This site on a phage associated protein from Neisseria shayeganii poses a problem of mixed chemistry. Its helices expose small and medium hydrophobic side chains among lysines, arginines and glutamates, with polar loops alongside. A binder must cover the greasy parts without leaving nearby charges buried and unpaired.

Target sequence: MKTAHDFLRHPEFALLLQAACKNGRGGITAVAATIGMNEKLLANKLNPNCPTNHPTADEVCRIVEATQDIKPVQRLAGLAGYVCMPLPDCDRAYSDPLAGFADVAEKHSRVAKKLIAAHKEESESGREIGPNEQMRIRAAILDMVNDAMCLYGSI

The starting design is an 87-residue minibinder that presents a four-stranded sheet to this surface.

Starting sequence: SLEENVEELLEAIKELREEFEESGDSAEVEKTVDVNGVLYELTVFLYPDPDGELVVLIFNSFDGSVSKFPEEEAEEGLEELLEELES

Here is the predicted structure of the unmutated complex.
Amino acid sequence: MKTAHDFLRHPEFALLLQAACKNGRGGITAVAATIGMNEKLLANKLNPNCPTNHPTADEVCRIVEATQDIKPVQRLAGLAGYVCMPLPDCDRAYSDPLAGFADVAEKHSRVAKKLIAAHKEESESGREIGPNEQMRIRAAILDMVNDAMCLYGSI
Amino acid sequence: SLEENVEELLEAIKELREEFEESGDSAEVEKTVDVNGVLYELTVFLYPDPDGELVVLIFNSFDGSVSKFPEEEAEEGLEELLEELES
């Protein structure tokens, strides 16, 4: 018999982990094998309505590693008021903060150029910019953020 | 538009309902919605609560936020979510 006290306050976390396993290569069967867990046990631990089975913190880590699905991690970050970003790729050491700032400024200029180009096309064609162009602009913004994080870490 | 986004998400929920009825398991789909020129990546879940009543739960990949409402109230719940995203 199930009661309100037996259910997760955050069923979305279990659902996100379940989706990560189902949508990963080879589905939940492959994830269970990768993390060394019985498949039926894993399925029960990912079911938000299963009152007796929940993943341990270590099992959550193993699932995230096996699936590389960011959504469960983003939910935890969101609960704390943060967003997740990819780890920065910092191929150079900055011994001078001005050099690091110059890299950020260059990426900022690239974002500005893409925004100006997108605005110009929209004005000339009368069509809104499409999802592919939006994603390219977002990628340029993430490049700028990457360099800002490298600067942050060098100070 | 708001109405077009509501219709699209309601159709997604209908498809999830059919998937749930076939499998007996919670179902999910990822949808991208355009709200006033801003694209949001949403993961829409349909799953039974402890009493067996179907619940829609929507995860927003941008900030990790969640909206949750009974399936039977989906249109109103979607309108509230989409109106909040517009603001």

All structures and outcomes here are computed, with effects inferred by comparing predicted interfaces, and nothing is measured. Each mutant is made from, and compared with, the best design so far, called the parent sequence. Mutations are always in the binder.

## Mutant 1: D49V

Binder D49, on the second strand, only grazes target N49. Replacing it with valine is expected to give a stronger binder. V49 rests against target A4 and H5, while binder Y47 and K68 gain a hydrogen bond and a salt bridge, respectively, to target D6. Valine probably helps by adding nonpolar surface and removing a negative charge near D6. D49V joins the parent sequence.

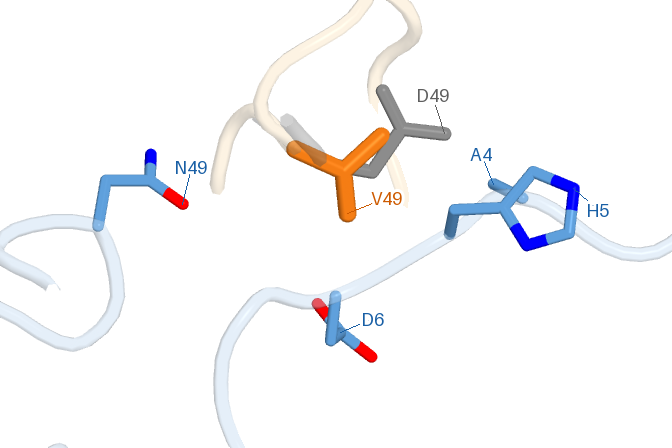
D49V with target A4, H5, D6 and N49, showing the old side chain in gray, the new one in orange and target residues in blue. Each close-up shows one of several predicted models, with close polar atoms joined by dashes; the text goes by what most predictions agree on, which may be fewer bonds.

## Mutant 2: P48Q

The neighboring binder residue, P48, makes a backbone hydrogen bond to target N49. With glutamine here, predicted affinity falls sharply. That bond survives, but binder Y47 loses target D6 and binder V49 loses target H5. The proline ring may shape the backbone so that both neighbors reach their partners.

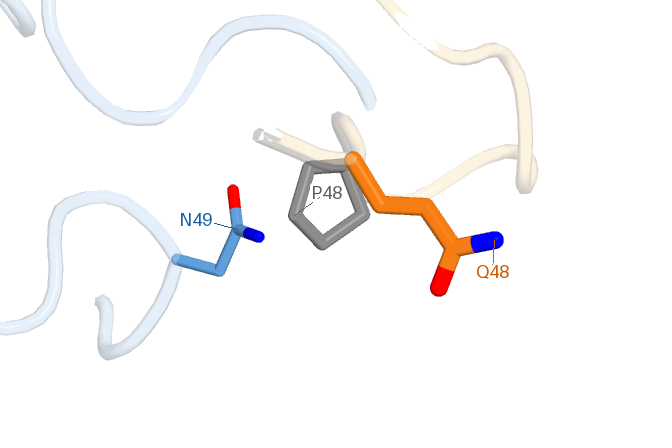
P48Q beside target N49.

## Mutant 3: L57K

Binder L57, on the third strand, lies against target E12. Changing it to lysine brings a large predicted loss, and the binder can no longer be placed with confidence. A salt bridge looks plausible on paper, but leucine probably covers the nonpolar stem of E12, in a spot too sheltered for a charge.

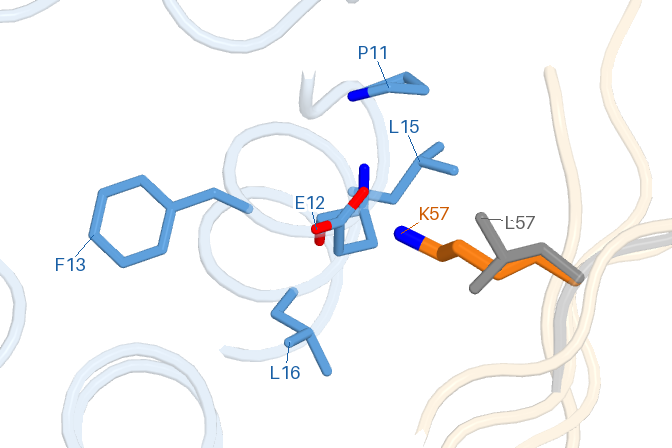
L57K laid onto the parent's pose, with target P11, E12, F13, L15 and L16.

## Mutant 4: E80R

On the binder's second helix, E80 has only a glancing contact with target M1. Reversing its charge with arginine leaves predicted affinity about the same. R80 finds no lasting partner, and a salt bridge from binder E72 to target K2 disappears, so both contacts seem peripheral. The parent sequence keeps E80.

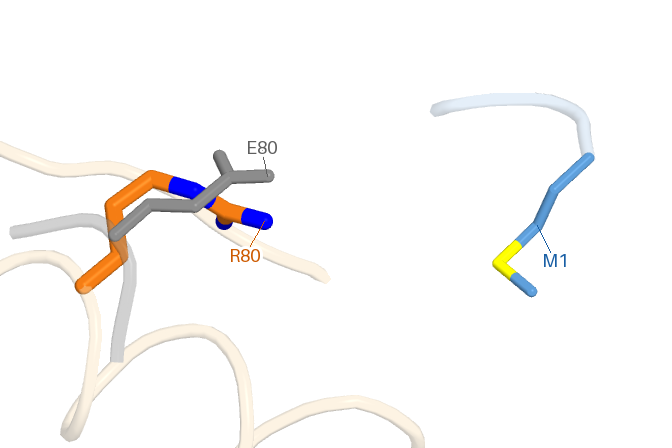
E80R near target M1.

## Mutant 5: V49A

This mutation trims binder V49, which sits on target A4 and H5, to alanine. It is expected to hurt. A49 merely brushes target N49, and binder Y47 loses its hold on target D6. Alanine is uncharged too, so valine's advantage over aspartate probably depends on its branched bulk as well as its neutrality.

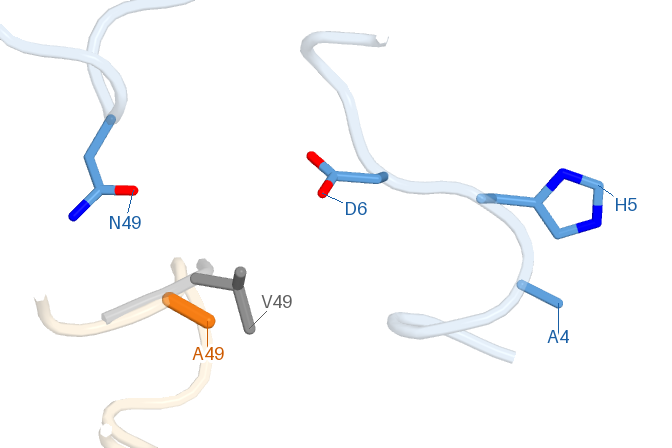
V49A with target A4, H5, D6 and N49.

## Mutant 6: E28L

Binder E28, on the first strand, covers target A19 and forms a salt bridge with target K22. The leucine mutant is expected to be a much weaker binder. L28 still touches A19 but offers K22 nothing. This edge of the hydrophobic patch likely needs a side chain that can also make polar contacts.

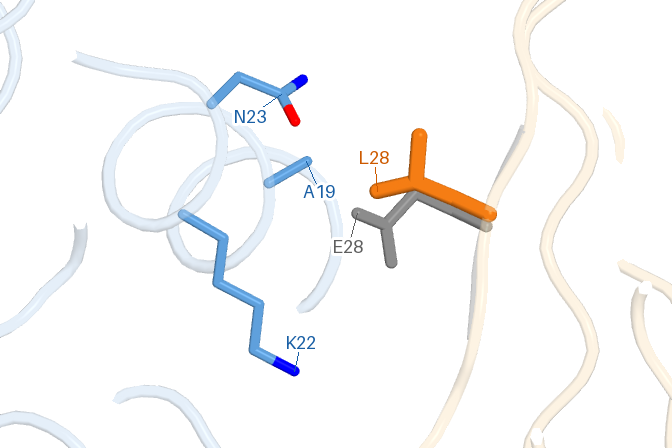
E28L with target A19, K22 and N23.

## Mutant 7: L39Q

On the second strand, binder L39 lies against target P131 and Q134, and its backbone hydrogen-bonds to target R138. Glutamine makes essentially no difference to predicted affinity, and is not kept. Q39 gives up P131 but retains the other two contacts. The backbone may matter more here than the side chain.

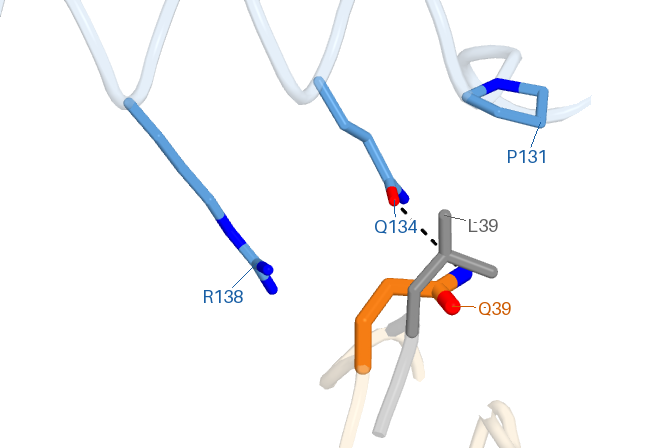
L39Q with target P131, Q134 and R138.

## Mutant 8: P48F

Phenylalanine now replaces binder P48, whose backbone bonds to target N49. Predicted affinity decreases greatly. The backbone bond persists, but binder Y47 again lets go of target D6, and binder E28 trades target K22 for N23. A polar and an aromatic replacement thus behave alike, suggesting that proline's contribution is geometric.

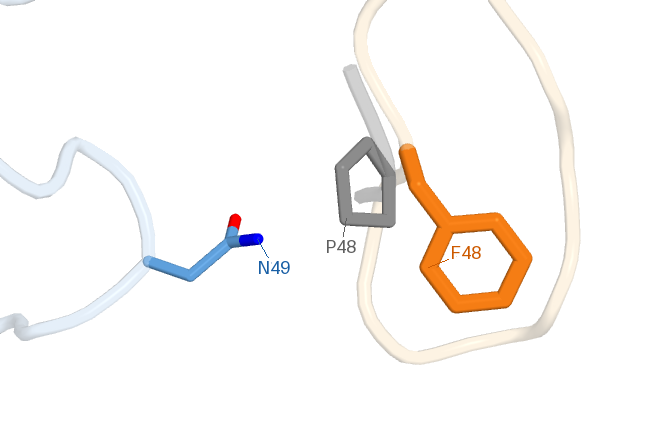
P48F beside target N49.

## Mutant 9: V55R

Binder V55, on the third strand, only just reaches target A4. Arginine here is predicted to be about neutral, so V55 stays. R55 hydrogen-bonds to the backbone of A4 and pairs with target D6, while binder S26 and E72 lose their links to target Q18 and K2. The changes may cancel, and an added salt bridge must also pay for the water it displaces.

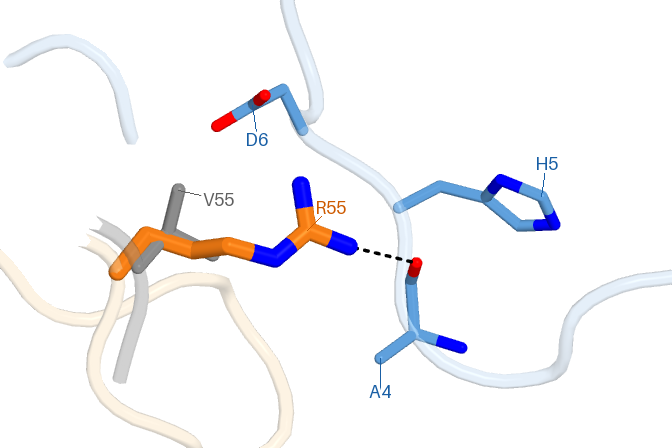
V55R with target A4, H5 and D6.

## Mutant 10: P48V and F59L

Two binder residues change together. P48, with its backbone bond to target N49, becomes valine, and F59, which spans target L16, K71, Q74 and R75 from the third strand, becomes leucine. The pair is expected to hurt badly, and no reliable binding mode emerges. Altered backbone geometry or lost packing could be responsible, and this mutant cannot separate them.

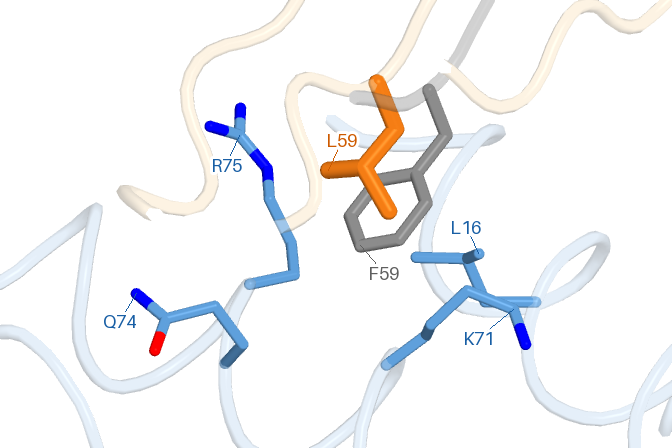
F59L with target L16, K71, Q74 and R75.

## Mutant 11: F45M and P50G

Binder F45, on the second strand, covers target L15, L16 and A19, while P50 in the following loop touches target D6 and F7. With methionine and glycine in their places, predicted affinity falls steeply and the binder's position becomes uncertain. Both mutations swap a rigid ring for something flexible, which may loosen the fit, though neither can be blamed individually.

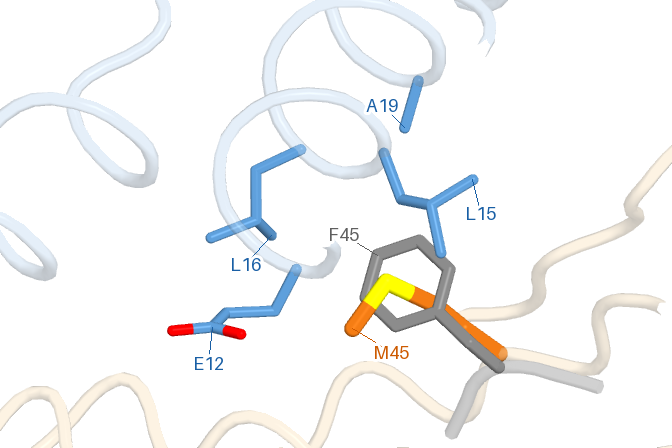
F45M with target E12, L15, L16 and A19.

## Mutant 12: Y47Q and P50Y

Binder Y47 hydrogen-bonds to target D6 and lies across D6, P11 and L15. It becomes glutamine, while binder P50, against target D6 and F7, becomes tyrosine. The result is a large predicted loss, with no dependable model of the complex. Glutamine lacks tyrosine's broad face, and a tyrosine could crowd the loop, so either change might be the cause.

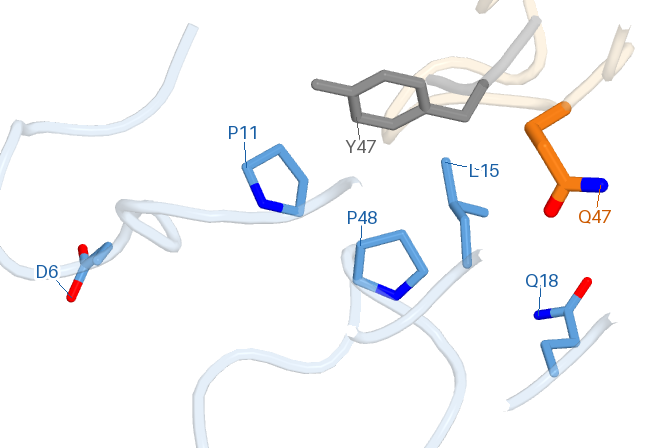
Y47Q with target D6, P11, L15, Q18 and P48.

## Mutant 13: P48D and V49A

Aspartate replaces binder P48, bonded through its backbone to target N49, and alanine replaces binder V49, which rests on target A4 and H5. Predicted affinity decreases. The backbone bond holds, but A49 loses both of valine's partners, binder Y47 picks up target N49, and binder F45 slips off target A19.

V49A alone gives a broadly similar loss, so aspartate appears to cost less here than glutamine or phenylalanine does in the parent sequence. The contacts do not explain why, and they leave the geometric argument for proline tentative.

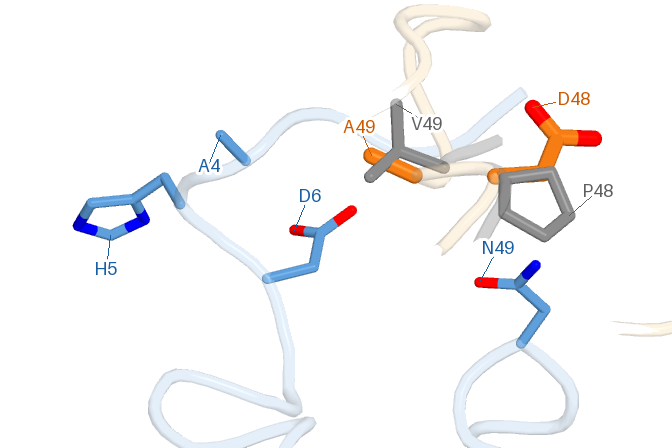
P48D and V49A with target A4, H5, D6 and N49.

## Mutant 14: F59L

Here leucine alone replaces binder F59, which contacts target L16 and the side chains of K71, Q74 and R75. This mutant is expected to be a far weaker binder, and its placement is unreliable. F59L is therefore enough to account for the result of mutant 10. Leucine is hydrophobic, but it may be too short or too branched to span this surface.

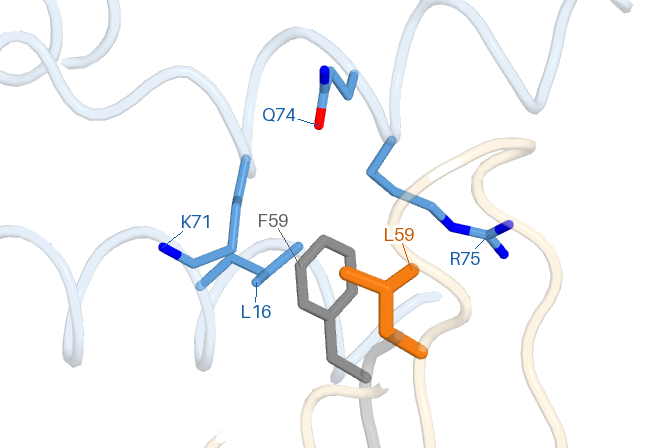
F59L with target L16, K71, Q74 and R75.

## Mutant 15: L57A

Binder L57, against target E12, is shortened to alanine. Predicted affinity falls, though less than with lysine. A57 makes no consistent contact, and binder F45 and Y47 lose target A19 and D6, respectively. A new salt bridge from binder K68 to E12 does not make up the difference. Leucine probably fills a space that helps seat the sheet.

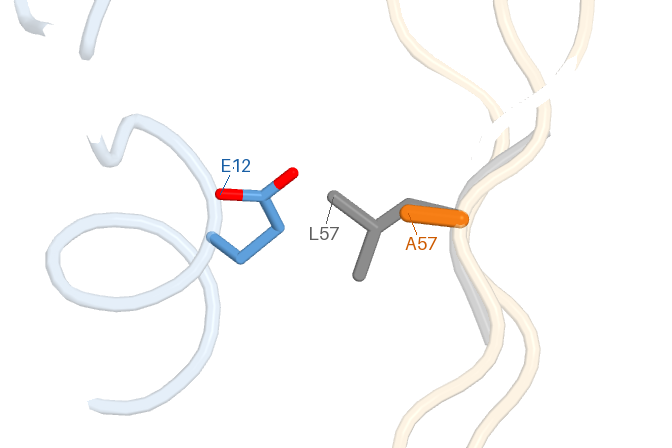
L57A beside target E12.

## Mutant 16: F59M and V66F

Methionine replaces binder F59, over target L16, K71, Q74 and R75. On the fourth strand, phenylalanine replaces binder V66, which touches target E12 and R75. Predicted affinity decreases sharply, and the complex cannot be modelled with confidence. A large ring at position 66 could crowd the target helices, but the two effects are not separated.

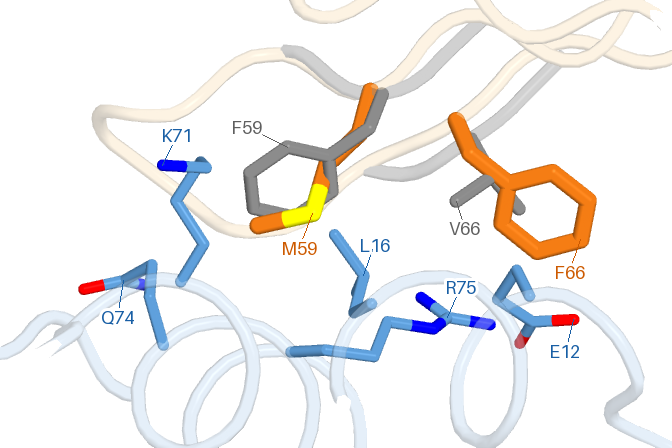
F59M and V66F with target E12, L16, K71, Q74 and R75.

## Mutant 17: S61D

In a binder loop, S61 makes only faint contact with target K71 and Q74. Aspartate here is expected to help. D61 settles against K71, and binder F62 gains a backbone hydrogen bond to Q74 and contact with target V83. Binder E28 also bonds to target N23, although the links to target Q18 and K2 lapse.

A negative charge near lysine may draw the loop in, even though no salt bridge is modelled between them. S61D is carried forward with D49V.

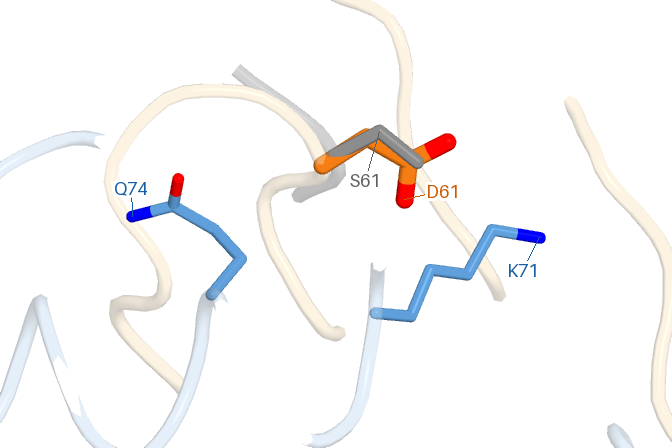
S61D with target K71 and Q74.

## Mutant 18: E28H and F59M

Binder E28, which now touches target A19, pairs with K22 and hydrogen-bonds to N23, becomes histidine. Binder F59, over target L16, K71, Q74 and R75, becomes methionine. Together they give a predicted gain, and both are kept.

H28 lies against A19 and K22 and preserves the bond to N23. Binder D25 takes over the salt bridge to K22, and binder E30 also bonds to N23. M59 retains all of phenylalanine's partners except Q74.

Unlike leucine, histidine can both pack and hydrogen-bond at position 28, and methionine may have the reach needed at 59. Neither can be credited alone. The contrast with mutant 16 casts suspicion on V66F, but that mutant also lacks S61D and E28H.

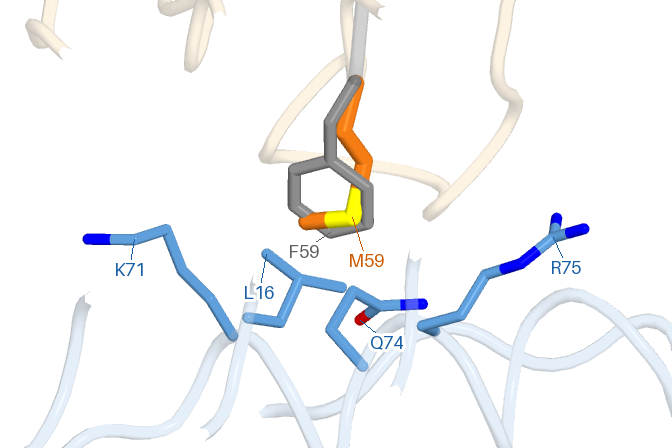
F59M with target L16, K71, Q74 and R75.

## The final design

Mutant 18 is the best design overall, carrying E28H, D49V, F59M and S61D. It is expected to be a much stronger binder than the starting design, and its interface is predicted with confidence.

Final sequence: SLEENVEELLEAIKELREEFEESGDSAHVEKTVDVNGVLYELTVFLYPVPDGELVVLIMNDFDGSVSKFPEEEAEEGLEELLEELES

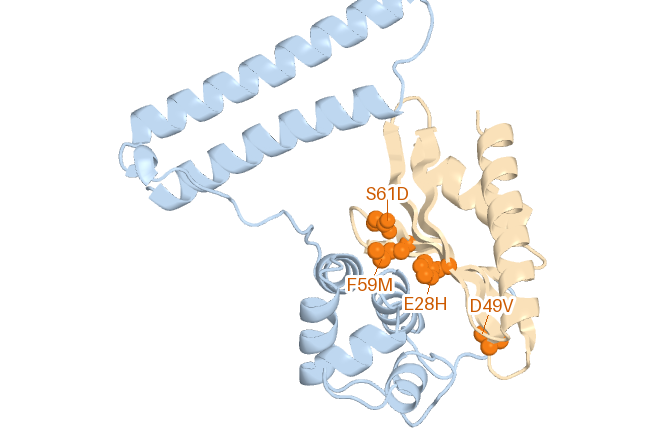
The final complex, with the target in pale blue, the binder in pale orange and side chains that differ from the start as orange spheres.

## What this target wants

The predictions favor nonpolar cover across target P11, E12, L15, L16 and A19. At binder position 57, leucine is preferred to a small or charged residue. Position 59 seems to need a long hydrophobic side chain, either phenylalanine or, in the final context, methionine. Binder F45, Y47 and V66 complete this cover and, like P50, are sensible to retain, although they are changed only in double mutants.

At the target's N-terminal loop, the predictions favor proline at binder position 48 and valine at 49, with binder Y47 bonded to target D6. Around the rim, they favor a side chain at 28 that both packs and makes polar contacts, an acidic partner for target K22, and aspartate at 61 beside target K71. Binder positions 39, 55 and 80 tolerate the replacements tried.

The changes to avoid are leucine at 28 or 59, lysine or alanine at 57, aspartate or alanine at 49, and glutamine or phenylalanine at 48. In these models, a charge placed near an opposite charge does not reliably help, and is best added at the rim, where it displaces no hydrophobic packing.